The binder covers a mostly helical patch on a type-4 uracil-DNA glycosylase from an unclassified Candidatus Omnitrophota. A few aliphatic side chains lie there among many lysines, with a loop running along one edge.

Target sequence: MMSLEEKKLKIEKLRGKISCCKRCALFATRTNVVPGEGDCNADIMFIGEAPGRNEDLKGKPFVGRAGDVFDKLLDSVGLTRQQIYLCNILKCRPPGNRNPLSSEIKSCVGSLDIQIKVVDPQVIGTLGNFSTTYIFEKFGIPAAKISAVAGKVFDVDPSFGKIKIVPLFHPAVATYNVHKTDQLINDFQIFKRFISSKKISVSNNEDTSSQMEWAL

Starting minibinder, 68 residues: PPEGLTPQERAAYEAMRRFREEFNFSPSDETFVNAFLAMLSPEEREALFGKNPGYYEMLERLSRRYLA

Structure prediction before any mutation:
């Protein structure tokens, strides 16, 4: 089992490798890498598709209109970005916000696999078709359309340990549609059952906050 | 280390072995080589594989044969 300190060091090392990455052509058109953010020891990890324009400019995931929807989803279950780990399949923006290419995904998922291994989450929420497809393939879940599986829970027990996979529609589907937002909120309620494990852990880590201030 | 490796193969094998130990990855994981490559800087990739267009196949072969 990795300690919290080991997880922090490994995630920071990976962020350094991503910042200089040239494994696919997107390095030539990105402004900033978008490695991900959040609690490297989170029980809940969310995986989106790719950076958009705002994410590319700011170097942070989900900071545009889809990010506003994602924050509403977190709020609906009492989560903050500091309680989860958030990233995308791709760490660099496709030009014009086009869909990721298969070759780009293939080149970039090694970074995601390290994030999954290091964070070691109890549950992964996949946001949209591209992340759902990759995670289903990785864990041996038969391929399915997101419309058929959204909001369902898949229990897997690979050599990595027990993990739950929860496919979801990407928040972007609701940026201009209140009814889609309500549907996403309903699907998102499944994550409430994983919060109590995190609350127990937080109450026992009183000294962790003073250590975090030292790290600066 | 295994016998009969070229210098490049030996360096790649040792780098992958250290990576496996550091991250506790299973070499039988289909994504092992991709995860290993993600932890290399452009300079480290150049030093290990420079002008070998077949490096990916080499890494897969070495991983399956000697690390799995």

All structures and effects described here are computed predictions, judged at the interface, and none is measured.

At the start, binder F23, F25, A35 and M39 gather around target I114, and binder A38 lies against target G110 and S111. Binder E22 and E44 form salt bridges with target K13 and K17, respectively. Each round mutates the reference, meaning the best design so far, and is compared with it.

Round 1 tries D29W/T31H, which is predicted to be deleterious. Binder D29, in a loop, only grazes target K138, while T31 in helix 2 packs against target D113 and hydrogen-bonds to it. The variant cannot be placed reliably, so its contacts are unknown. Two bulky rings may be hard to fit here, but their effects cannot be separated.

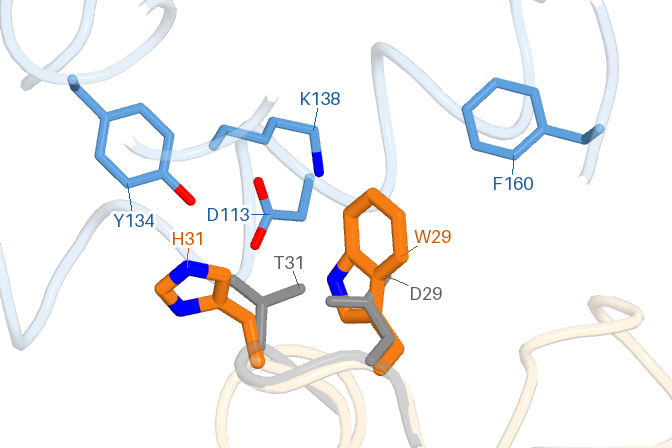
T31H and D29W near target D113, Y134 and K138, with old side chains in gray, new ones in orange and target residues in blue. Dashes in these pictures mark polar contacts in a single prediction; only those that persist from model to model count as bonds in the text.

Round 2 makes R45H in helix 3, and it comes out far ahead in the prediction. The binder's arginine barely reaches target R23, whereas the histidine hydrogen-bonds to it. Binder L37 and L40 also gain backbone hydrogen bonds to that residue. Removing a positive charge probably lets the target's arginine settle against the binder. R45H is carried forward.

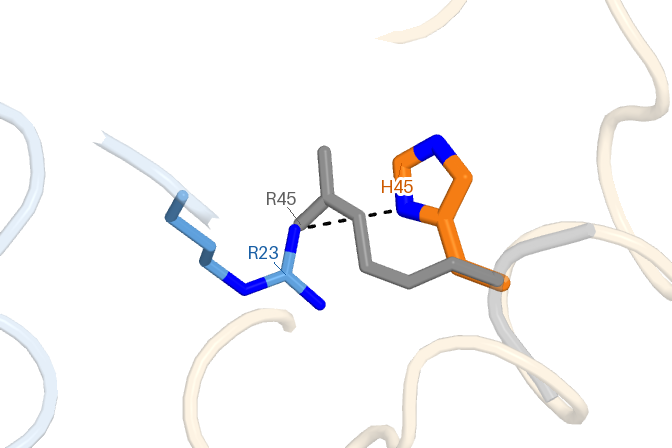
R45H beside target R23.

With M39A/H45F in round 3, predicted binding is greatly reduced. Binder M39 in helix 2 packs against target K13, L14, K17 and I114, but alanine offers only a backbone hydrogen bond to K17. Phenylalanine cannot replace the histidine's hydrogen bond to target R23, and the bonds from binder L37 and L40 disappear too. Either set of losses could be costly.

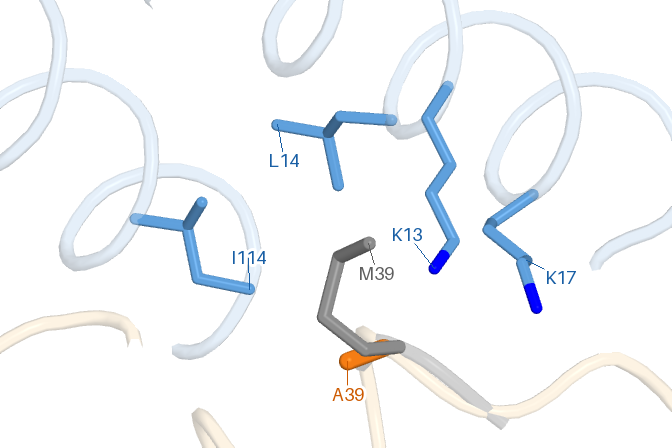
M39A among target K13, L14, K17 and I114.

Round 4, F25Y/T31I, is predicted to be neutral. Tyrosine at binder loop position 25 stays against target K117 but leaves D113. Isoleucine at 31 packs against target D113 and K138, where threonine makes hydrogen bonds. Those bonds seem replaceable by packing, unless the two mutations offset each other. The reference stays.

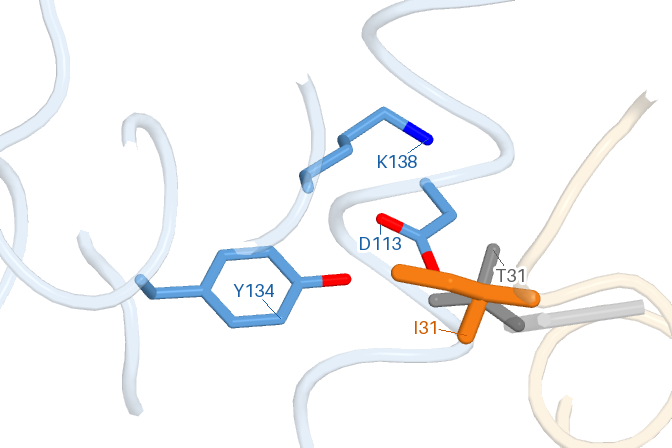
T31I with target D113, Y134 and K138.

Round 5 introduces F23N, and the variant is expected to be a much weaker binder. The phenylalanine in binder helix 1 rests on target K10, I114 and V118, and with asparagine there is no dependable docking. A small polar amide is a poor substitute on these aliphatic surfaces, which suggests that the ring is a hydrophobic anchor.

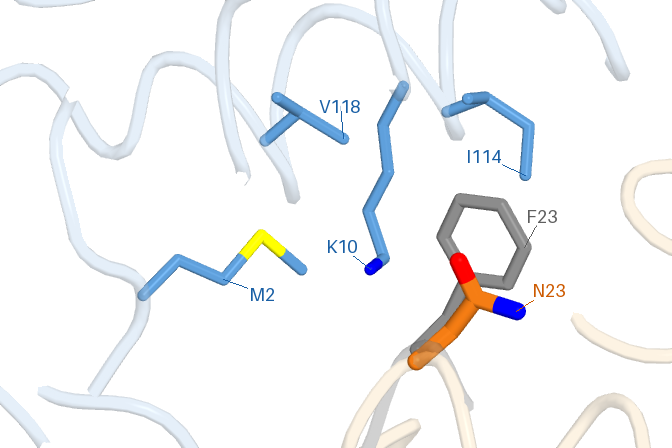
F23N laid onto the earlier design's pose, near target K10, I114 and V118.

In round 6, F23S/A38N is far inferior by the score, and the binding pose is again uncertain. Serine removes the same ring, while asparagine adds bulk where binder helix 2 meets target G110 and S111. Losing the ring could be enough, so this says little about position 38 alone.

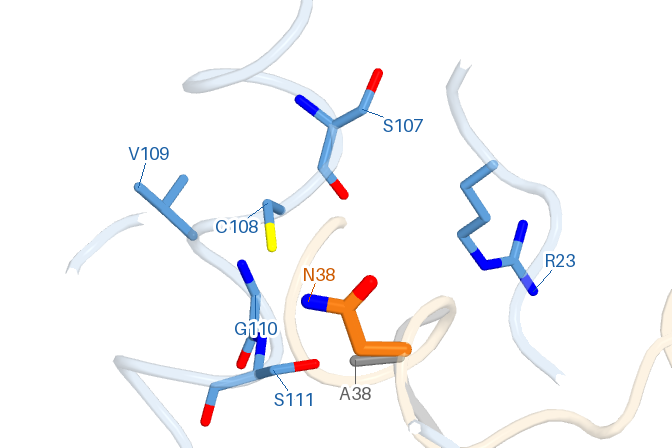
A38N superimposed on the earlier design's pose, near target R23, G110 and S111.

Round 7 tests E22Q/A38Q, which falls far behind in the prediction. Binder position 22 exchanges its salt bridge with target K13 for a backbone hydrogen bond to K10. Glutamine at 38 brushes several target residues without the alanine's close packing. Binder N34 gains a hydrogen bond to target R23, but L37 and L40 lose theirs, and binder E44 loses its salt bridge. The interface appears to shift, and either mutation may contribute.

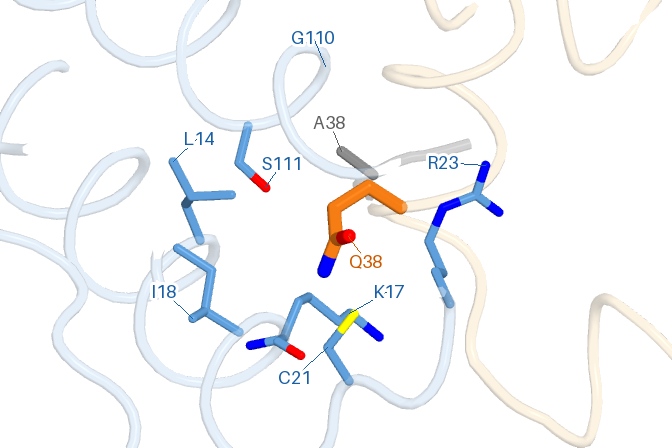
A38Q with target L14, K17, R23, G110 and S111.

Round 8 brings N24G/T31S, and predicted binding is improved. Binder position 24 keeps its backbone hydrogen bond to target K117, and serine keeps the threonine's hydrogen bonds to target D113 and K138. The contacts therefore do not explain the gain, although glycine might ease the loop's conformation. Both mutations join the reference.

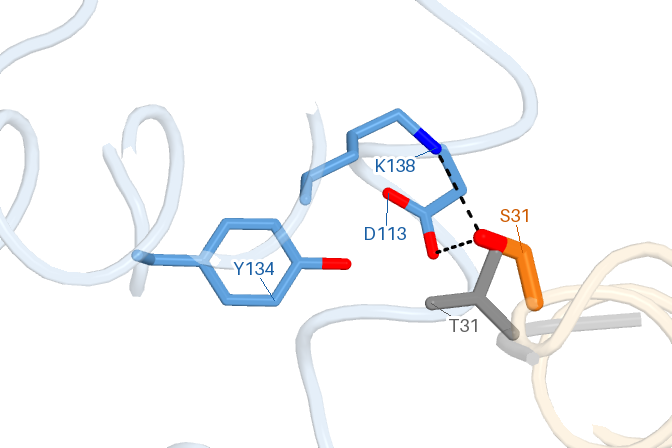
T31S beside target D113, Y134 and K138.

F25Y/A35G, in round 9, is predicted to be deleterious. The tyrosine holds target K117 but loses I114, and glycine in binder helix 2 scarcely reaches the same isoleucine, which alanine packs against. Glycine also tends to destabilize helices. Since F25Y is tolerated in round 4, suspicion falls on A35G, though neither round isolates it.

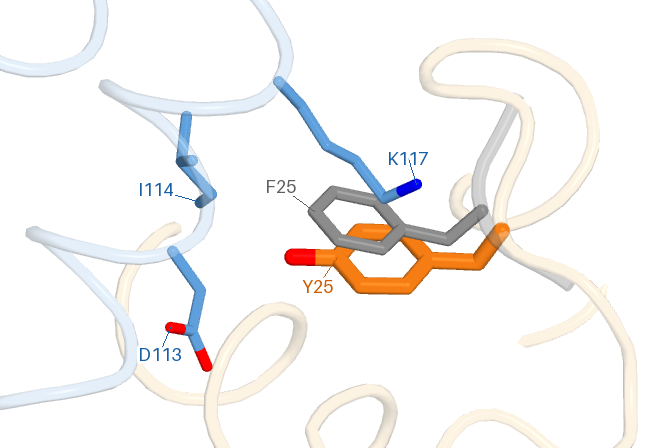
F25Y near target D113, I114 and K117.

Round 10 makes S28R, and predicted binding is essentially unchanged. Neither serine nor arginine at this binder loop position holds a lasting contact with the target, so the added charge presumably has little to act on. The mutation is not kept.

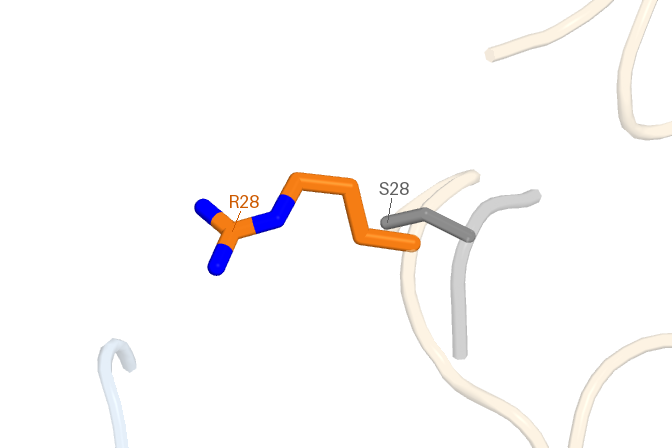
S28R, with no target residue close enough to draw.

In round 11, L37W comes out behind in the prediction. The tryptophan in binder helix 2 still packs against target R23 and also reaches S107. However, binder positions 37 and 40 lose their backbone hydrogen bonds to that arginine. Binder A38 gains one but leaves target S111, and binder S31 loses its bond to target D113. The larger ring seems to disturb more than it adds.

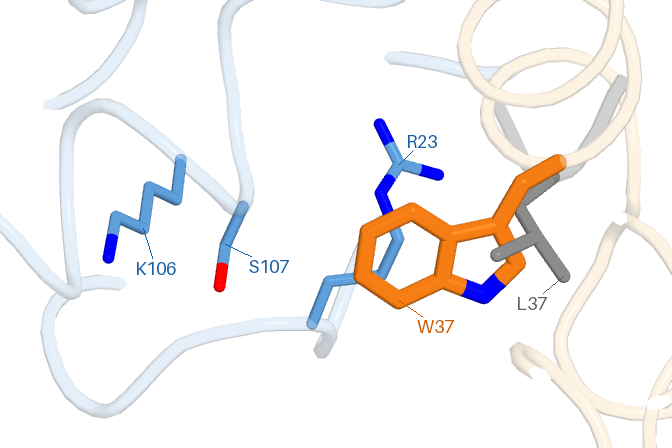
L37W with target R23, K106 and S107.

Round 12 pairs A35Y/L40W and is predicted to be strongly deleterious. In the reference, binder A35 sits against target I114, and binder L40, in a loop, makes a backbone hydrogen bond to target R23. No trustworthy pose emerges for the variant. Crowding at position 35 is plausible, but the tryptophan may share the blame.

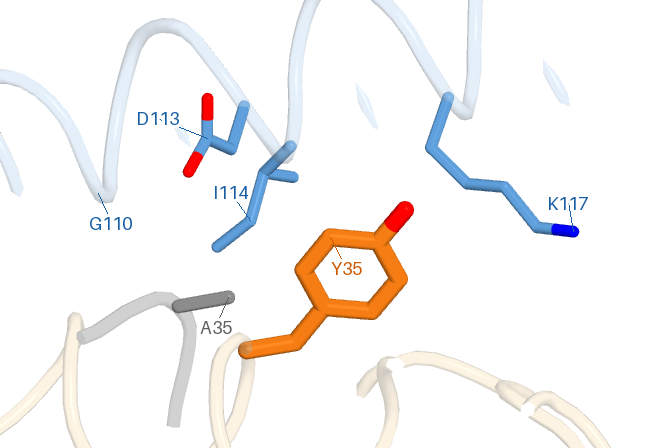
A35Y among target G110, D113, I114 and K117.

With F25W/A38R, round 13 is expected to give a much weaker binder. Binder F25 normally lies on target I114 and K117, and A38 on target G110 and S111, but the variant has no reliable placement. Both side chains grow, and arginine brings positive charge to an already basic surface, so size or repulsion could be responsible.

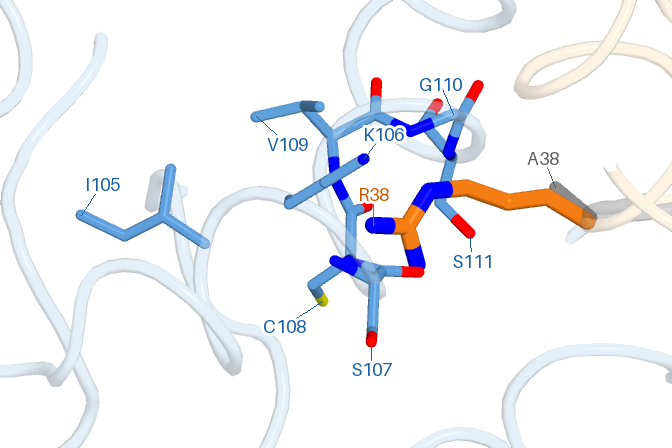
A38R laid onto the earlier design's pose, beside target residues I105 through S111.

Round 14 tests M39A alone, and predicted binding is sharply reduced. The binder's methionine spans target K13, L14, K17 and I114, whereas alanine only skims K17 and I114. This isolates a cost that is mixed with another change in round 3. The long nonpolar chain probably fills the space between the target's aliphatic residues and lysine stems.

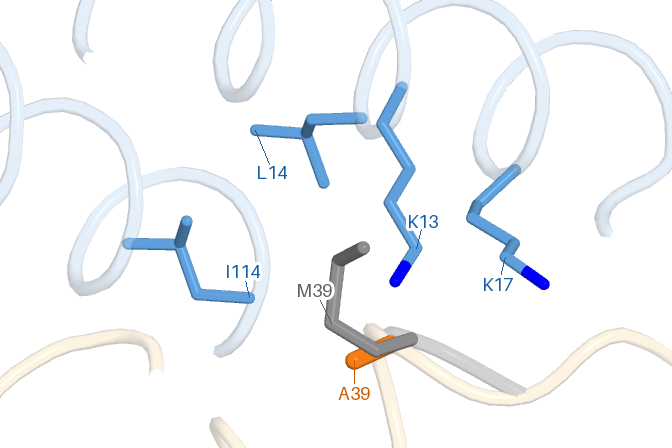
M39A facing target K13, L14, K17 and I114.

Round 15 places Y56R/S63A in helix 4, and the pair is predicted to be beneficial. The binder's tyrosine hardly meets target K106, while arginine packs against it despite their like charges. Position 63 has no persistent target contact either way. The new packing might outweigh the repulsion, or alanine might stabilize the helix, so neither gets sole credit. Both are carried forward.

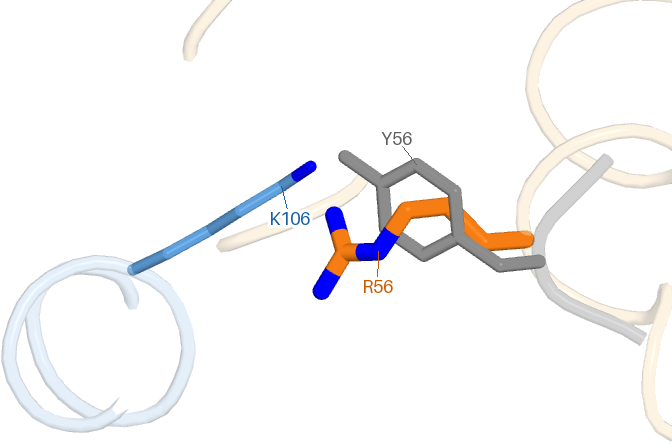
Y56R beside target K106.

M39F, in round 16, is inferior by the score. Phenylalanine touches the same target residues as methionine. Elsewhere, binder E22 gains a backbone hydrogen bond to target K10, but binder F25 and R56 lose their packing on target D113 and K106, respectively. A rigid ring probably fits less well than a flexible chain, so hydrophobicity alone seems insufficient.

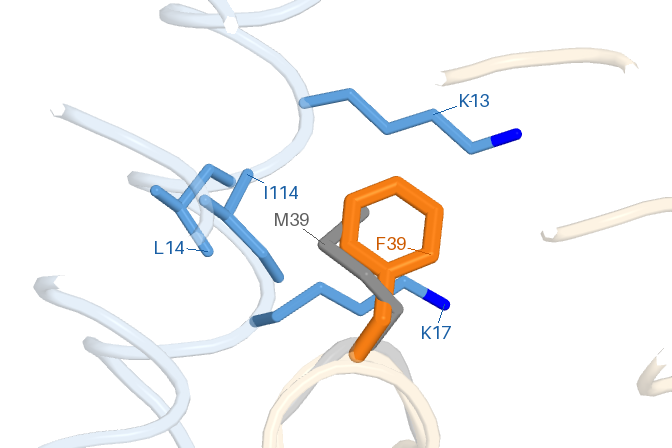
M39F among target K13, L14, K17 and I114.

Round 17 tries G24A/A38M, which lands far behind in the prediction. Binder position 24 retains its backbone hydrogen bond, and methionine at 38 reaches target K17, I18, C21 and S111. Binder D29 gains a salt bridge to target K138, but binder P42 leaves target C20 and K22, and binder E44 loses target K17. The methionine may displace helix 3, though losing the loop glycine could also matter.

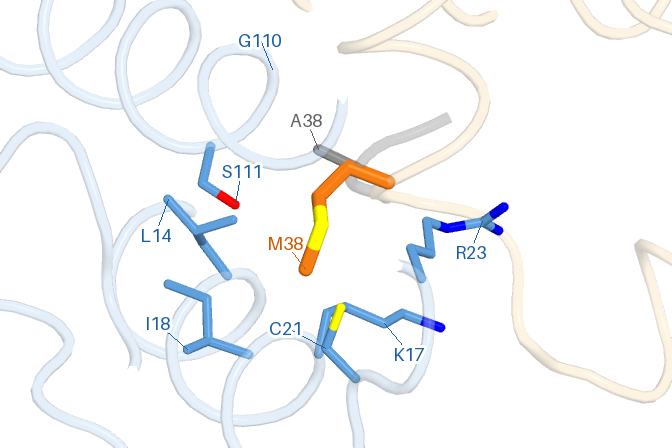
A38M with target K17, I18, C21, G110 and S111.

Round 18 combines M39A/E57P, and predicted binding is greatly reduced. Alanine again makes only glancing contact with target K17 and I114. Binder position 57 does not steadily engage the target before or after. Proline may disturb helix 4, but round 14 shows that M39A suffices for a large predicted loss.

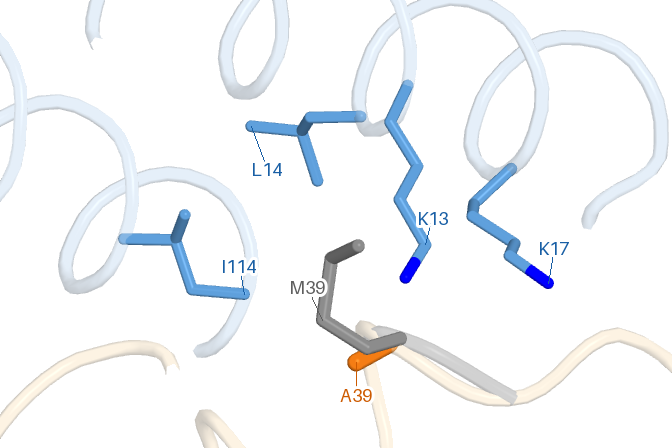
M39A near target K13, L14, K17 and I114.

The best design overall is that of round 15, carrying N24G/T31S/R45H/Y56R/S63A. It comes out far ahead of the start in the prediction, and its interface is modelled with confidence.

Final sequence: PPEGLTPQERAAYEAMRRFREEFGFSPSDESFVNAFLAMLSPEEHEALFGKNPGYREMLERLARRYLA

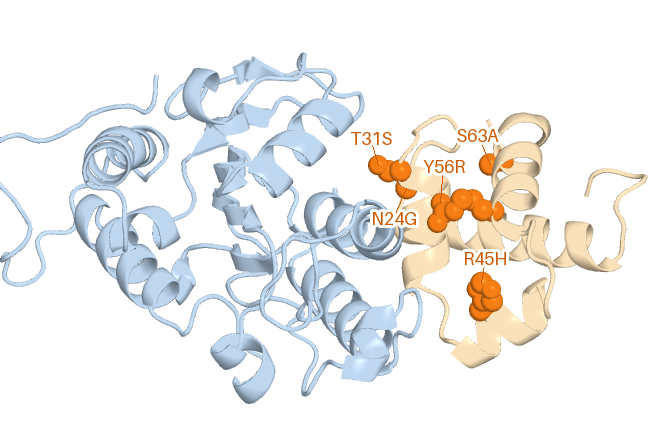
The final complex, with the target in pale blue, the binder in pale orange and side chains that differ from the start as orange spheres.

Against this target, the predictions favor a closely fitted hydrophobic cluster around target I114. The clearest requirements on the binder are phenylalanine at 23 and a long, flexible methionine at 39, supported by F25 and by alanines at 35 and 38. Every variant that enlarges either alanine fares much worse, although each also carries another mutation.

Around that cluster, the predictions favor histidine over arginine at binder position 45, with target R23 hydrogen-bonded to it and to the backbone at binder 37 and 40. The best design also keeps binder E22 and E44 opposite the target's lysines, and has glycine at 24 with serine at 31, and arginine at 56 with alanine at 63, each supported only as a pair. The changes to avoid are shrinking the anchors at 23 and 39, putting a rigid ring at 39, and adding bulk along the contact face of helix 2, where new contacts can come at the expense of existing ones.